Side-chain edits in a minibinder against a transcription elongation factor

Our target is the transcription elongation factor 1 homolog from Hamiltosporidium.

Target sequence: MGRKKTRRSQIKTKKRSDRMENRFNCPECNNESVVKCKIEKSSRLGYAYCTLCEASYKCSVNNLSHPVDVYSSWIDNFNR

Starting minibinder: MAALEQLHRLLVRRYSREISKELSPADLRMLRRILISRFTRLARHFLQYGSAEARRMARRVRRTKRRLARRIARKLS

Structure prediction before any mutation:
Amino acid sequence: MGRKKTRRSQIKTKKRSDRMENRFNCPECNNESVVKCKIEKSSRLGYAYCTLCEASYKCSVNNLSHPVDVYSSWIDNFNR
Amino acid sequence: MAALEQLHRLLVRRYSREISKELSPADLRMLRRILISRFTRLARHFLQYGSAEARRMARRVRRTKRRLARRIARKLS
Repeated sequence: MGRKKTRRSQIKTKKRSDRMENRFNCPECNNESVVKCKIEKSSRLGYAYCTLCEASYKCSVNNLSHPVDVYSSWIDNFNR
Repeated sequence: MAALEQLHRLLVRRYSREISKELSPADLRMLRRILISRFTRLARHFLQYGSAEARRMARRVRRTKRRLARRIARKLS
């Protein structure tokens, strides 16, 4: 019986969009694309931090939260 | 203003995708409450710049808020 399938088209280069969605401008130092945001679902915490300065932010998150929601919360807190 | 414009684009994309999902009525109501808060505060952030361009952006943000909230309301009805 022939094996008619060779899995060659599985090589997908998908990484640009993840980087773009996780890089934001720092509200403290104003450098562009230097903030990373992460969500730890096990602890229900969101983190945002600047890779150039020591600015950081932490908040609680829910099942609907995405990294951009953490950044939005940081901006809200910063502009308070 | 570039940071707020980026945030607006990303929030629109994120919430548009969420509304398109098969969410429970409870999740839809929570999503609506959250997005209204996010976009309302974003519009306020733009207004702090005081420029005509910032005011245009704030109006655009509030229009987006209303449009997305109405999409959720239609799914709930």

Nothing here is measured in a lab: every structure and every outcome comes from a model's prediction.

We begin with R38K, in the binder's second helix, which is predicted to be deleterious. Arg38 forms salt bridges to the target's Asp69 and Asp76, hydrogen-bonds to Ser73 and the Asp69 backbone, and rests against Ser72. Lysine merely leans on Asp69, suggesting that charge alone cannot replace arginine's forked tip. The starting design remains our template, the best design so far.

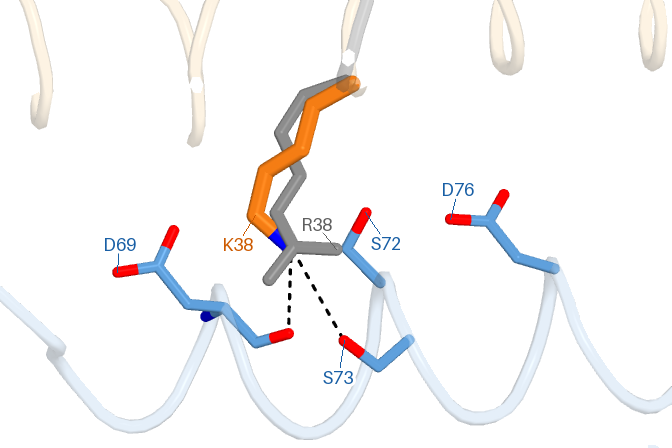
R38K beside target Asp69 and Asp76, with the old side chain gray, the new one orange and target residues blue. Throughout, dashed lines are the polar contacts of just the one model drawn; the text counts only contacts that most of the models share.

At the same position, R38H is disfavored by the calculation. Histidine touches the target's Asp69 and hydrogen-bonds to Ser72, but makes neither salt bridge, probably because it is shorter and mostly uncharged.

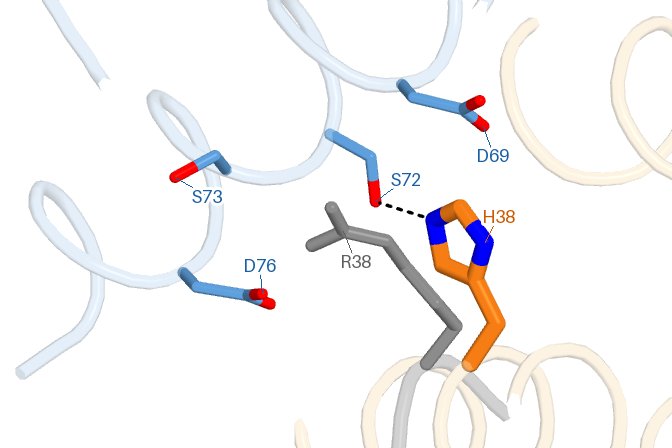
R38H with target Asp69, Ser72, Ser73 and Asp76.

In the first helix, R13N is predicted to be neutral. Arg13 only grazes the target's Glu21, and asparagine finds no lasting partner, so there seems little to lose. The template stays as it is.

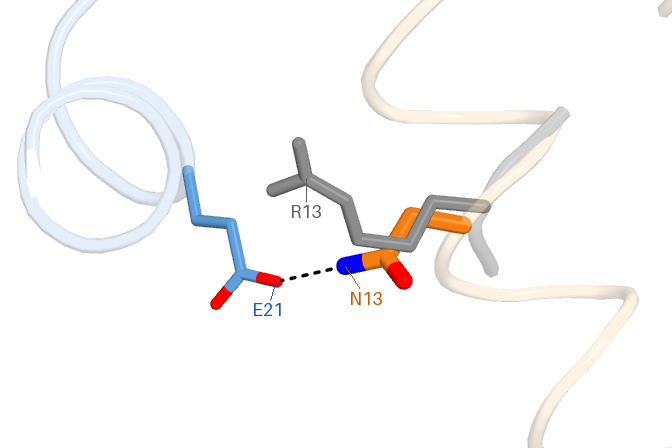
R13N near target Glu21.

Next door, R14K is strongly favored by the calculation and enters the template. Both side chains form a salt bridge with the target's Asp69, hydrogen-bond to the Leu64 backbone, and lie against His66 and Val68. The binder's Glu18 gains a contact with target His66, but these similar contacts hardly explain so large an effect.

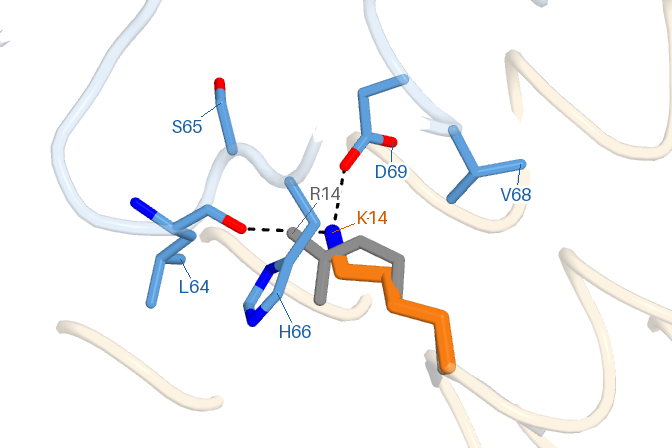
R14K among target Leu64, His66, Val68 and Asp69.

On this template, R38N is much less likely to bind, by the model. Short, uncharged asparagine scarcely reaches the target's Asp69, so arginine's network disappears, and the binder's His45 also loses touch with target Ile75. We keep Arg38, whose reach and charge both appear to matter.

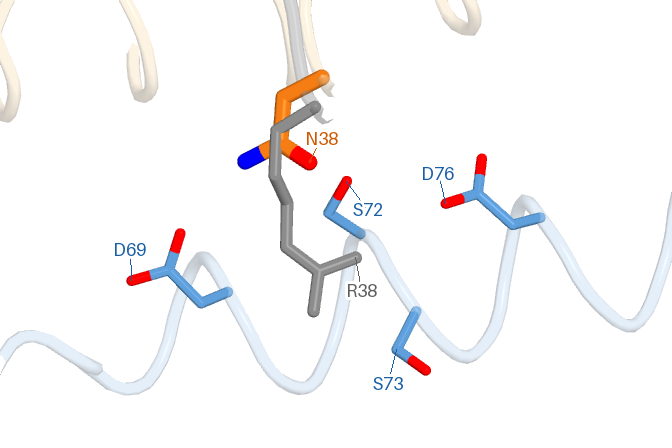
R38N with target Asp69, Ser72, Ser73 and Asp76.

The variant D27M+Q48V, in the second helix, is predicted to be strongly deleterious. In the template, Asp27 sits against target Leu64 and Gln48 brushes target Asn79. The model cannot place the variant reliably, so we have no new contacts to read and cannot blame either edit alone.

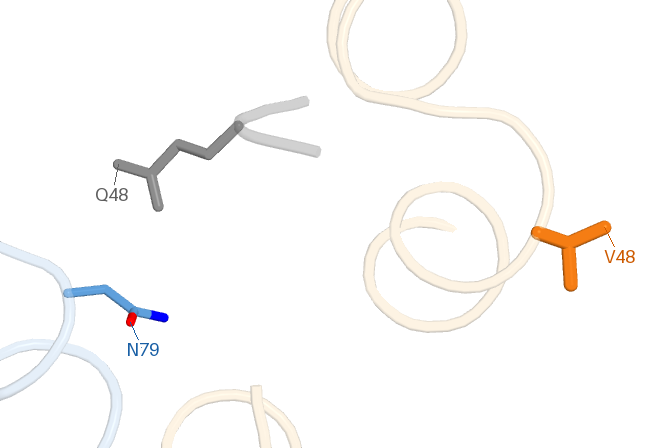
Q48V near target Asn79, with the variant laid onto the template's pose.

With K14Y, the design is less likely to bind, by the model. The ring still meets the target's His66 and Val68, but the Asp69 salt bridge and Leu64 backbone bond are gone. Elsewhere, binder Glu18 leaves target His66, and binder Arg41 loses its salt bridge to target Asp76. The position seems to suit a flexible cation, and Lys14 stays.

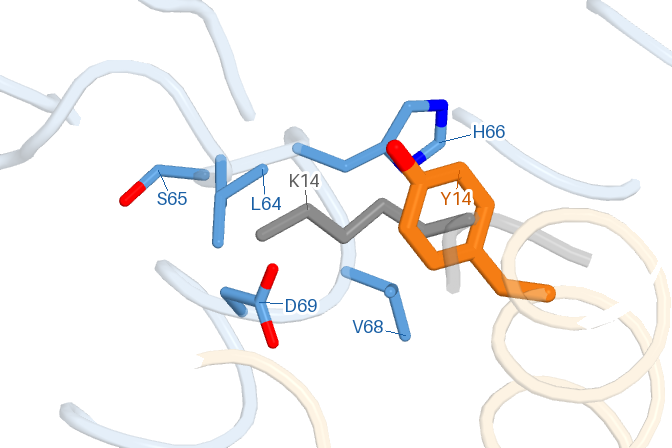
K14Y among target Leu64, His66, Val68 and Asp69.

Now take M30V+H45N, which the calculation strongly disfavors. Met30 touches the target's Asn62 and Leu64, while valine reaches only Leu64. Asn45 keeps histidine's hydrogen bond to target Asp76 and adds one to Asn79, but gives up Ile75. The binder's Arg41 again loses its salt bridge. Reduced packing along the second helix may contribute, though we cannot separate the edits.

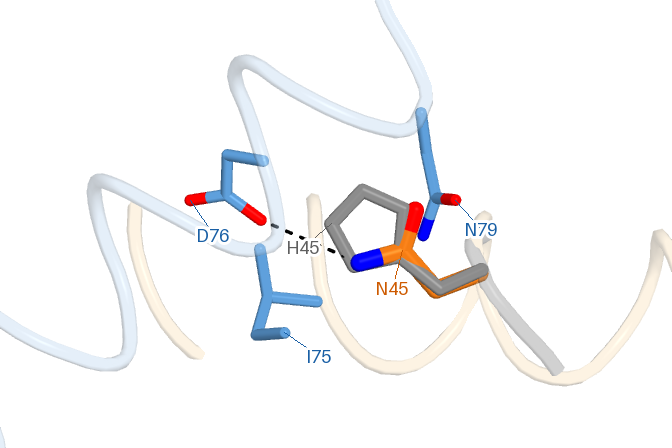
H45N with target Ile75, Asp76 and Asn79.

A3Y+I34M, with an edit in each helix, is predicted to be beneficial. Ala3 touches target Asn25, whereas tyrosine lies against Pro27 and Ile75. Ile34 skims target Asn62, whereas methionine settles on Leu64. The binder's Gln6 also meets target Phe24 and moves its hydrogen bond from the backbone of Arg23 to that of Asn25. Either edit could help by covering nonpolar surface, and both join the template.

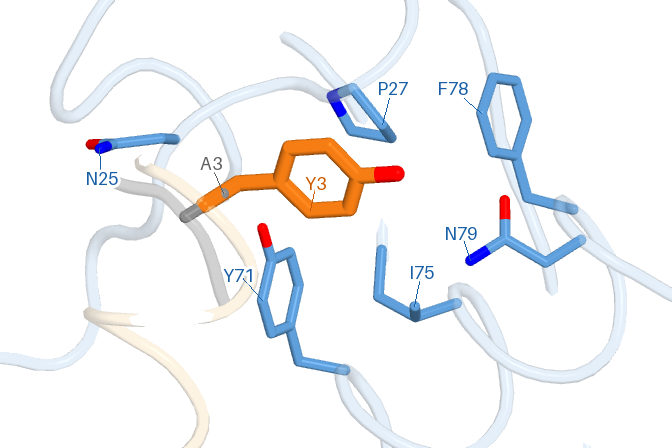
A3Y with target Asn25, Pro27 and Ile75.

Q48R comes out neutral in the calculation. Where glutamine brushes the target's Asn79, arginine rests on it and bonds to its backbone. Binder Tyr3 gains a hydrogen bond to that same residue while binder His45 loses one, perhaps an even trade. We keep Gln48.

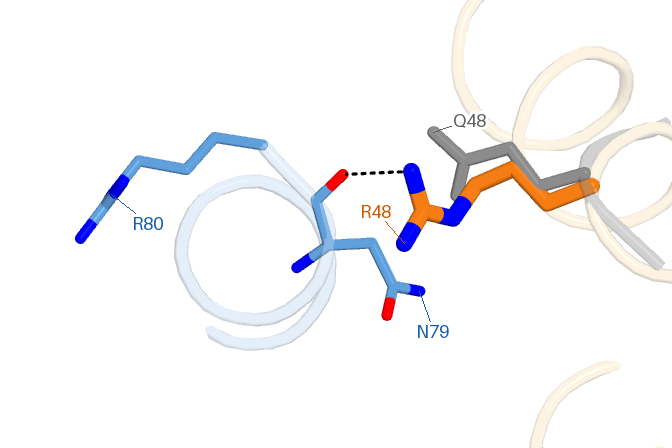
Q48R beside target Asn79 and Arg80.

Back in the first helix, L7T is disfavored by the calculation. Leucine fits against the target's Tyr71, Ser72 and Ile75, which the smaller, more polar threonine hardly reaches. Lost hydrophobic packing probably outweighs a new contact between binder Arg38 and target Ser73.

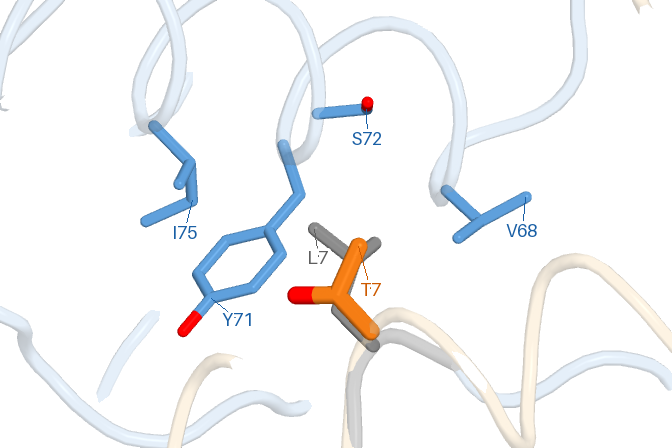
L7T facing target Tyr71, Ser72 and Ile75.

Y3R leaves the design about as likely to bind, by the model. Arginine keeps target Pro27 and exchanges the Ile75 contact for a hydrogen bond to Asn30. Binder Glu18 gains a bond to target His66, while binder Gln6 and Leu7 lose target Phe24 and Tyr71, respectively. These shifts may cancel, and Tyr3 stays.

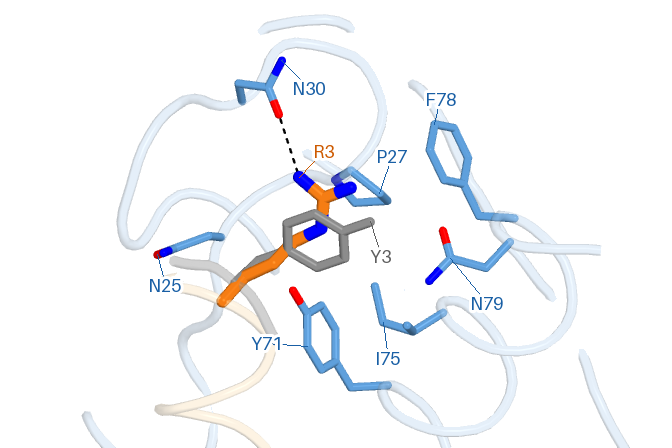
Y3R with target Pro27, Asn30 and Ile75.

For E18Q, the prediction is neutral. Glutamine stays against target His66 and adds a bond to the Leu64 backbone, while binder Lys14 loses some packing with target Asp69. The negative charge at position 18 appears dispensable, and the template is unchanged.

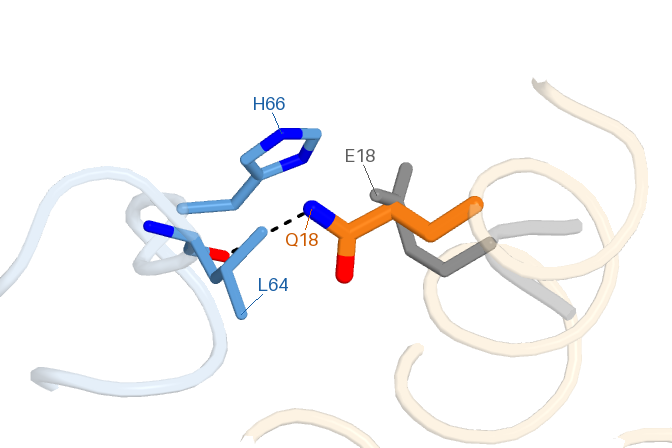
E18Q beside target Leu64 and His66.

L10A, in the first helix, is favored by the calculation and carried forward. Alanine retains leucine's partners, the target's Phe24 and Val68. Around it, the binder's Tyr3, Gln6 and Arg17 gain hydrogen bonds to target Asn79, Asn25 and the Asp18 backbone, respectively. A smaller side chain may let the helix settle closer.

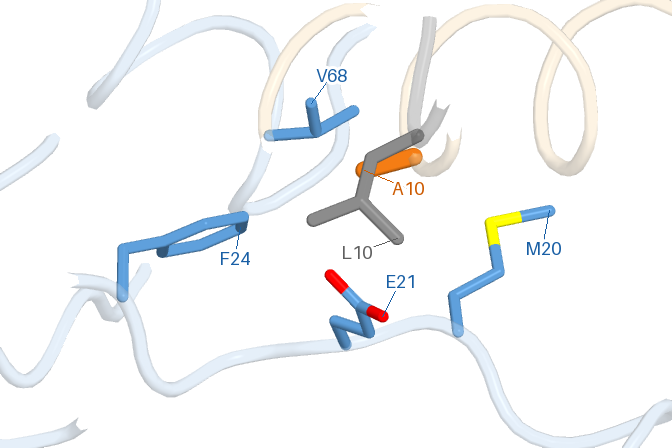
L10A facing target Phe24 and Val68.

Y15N+E18S is predicted to be neutral. Asparagine drops tyrosine's hydrogen bond to target Asp69, and serine only grazes His66 where glutamate contacts both it and Met20. Binder Arg17 loses its bond to target Asp18, and binder His45 its packing against target Asp76. These contacts seem expendable, but the template stands.

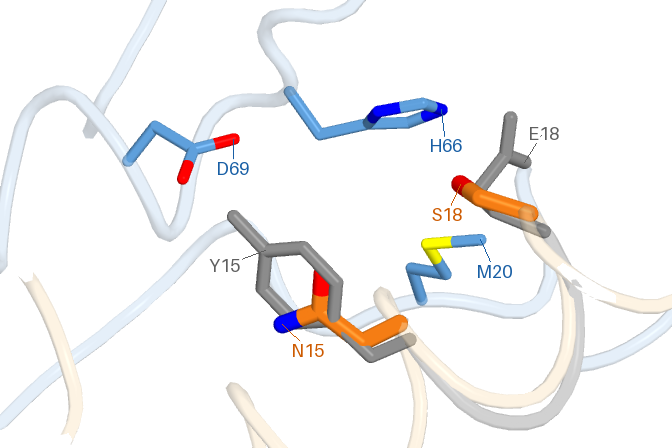
Y15N+E18S with target Met20, His66 and Asp69.

Y3I+Q6M is neither favored nor disfavored by the calculation. Isoleucine keeps target Ile75 and adds Asn25 and Pro27, without tyrosine's bond to Asn79. Methionine keeps target Phe24 and Asn25 and adds Tyr71, without glutamine's hydrogen bonds. Binder Met34 also picks up target Asn62. Nonpolar contact may be standing in for polar bonds, and neither edit is kept.

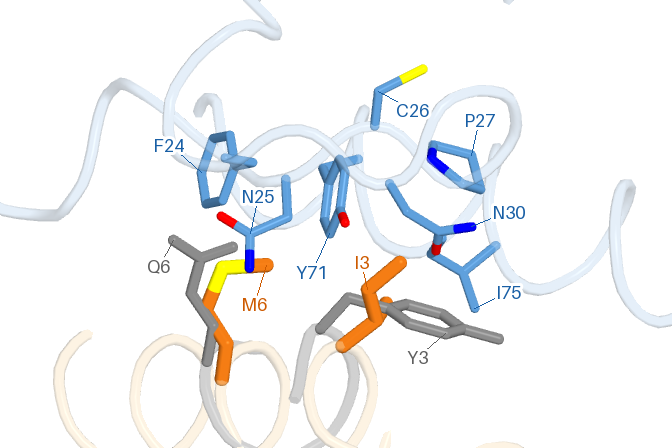
Y3I+Q6M with target Phe24, Asn25, Pro27, Tyr71 and Ile75.

The best design overall therefore carries A3Y+L10A+R14K+I34M. By the model, it is much more likely to bind than the start, and its interface is predicted with confidence.

Its sequence: MAYLEQLHRALVRKYSREISKELSPADLRMLRRMLISRFTRLARHFLQYGSAEARRMARRVRRTKRRLARRIARKLS

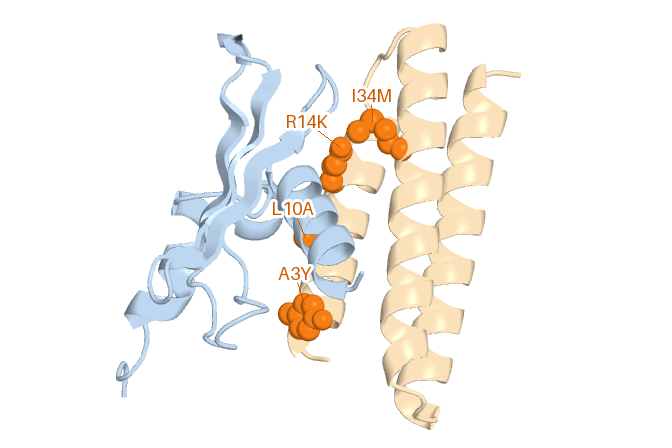
The whole complex, with the target pale blue, the binder pale orange and side chains that differ from the start as orange spheres.

So what does this target want? The predictions favor specific cations facing its Asp69 and Asp76: lysine at binder position 14 and arginine at 38, with Arg41 alongside. They favor leucine at binder position 7 against target Tyr71 and Ile75, but a small alanine at 10 against Phe24 and Val68. The binder's Tyr3 and Met34, favored as a pair, cover target Ile75 and Leu64, while binder positions 3, 6, 13, 15 and 18 tolerate some variety.

The predictions argue against treating lysine and arginine as interchangeable, giving up the charge at binder position 14 or 38, or putting a small polar residue at 7. They also favor leaving the second helix's Met30 and His45, and its Asp27 and Gln48, in place of the paired replacements tried here.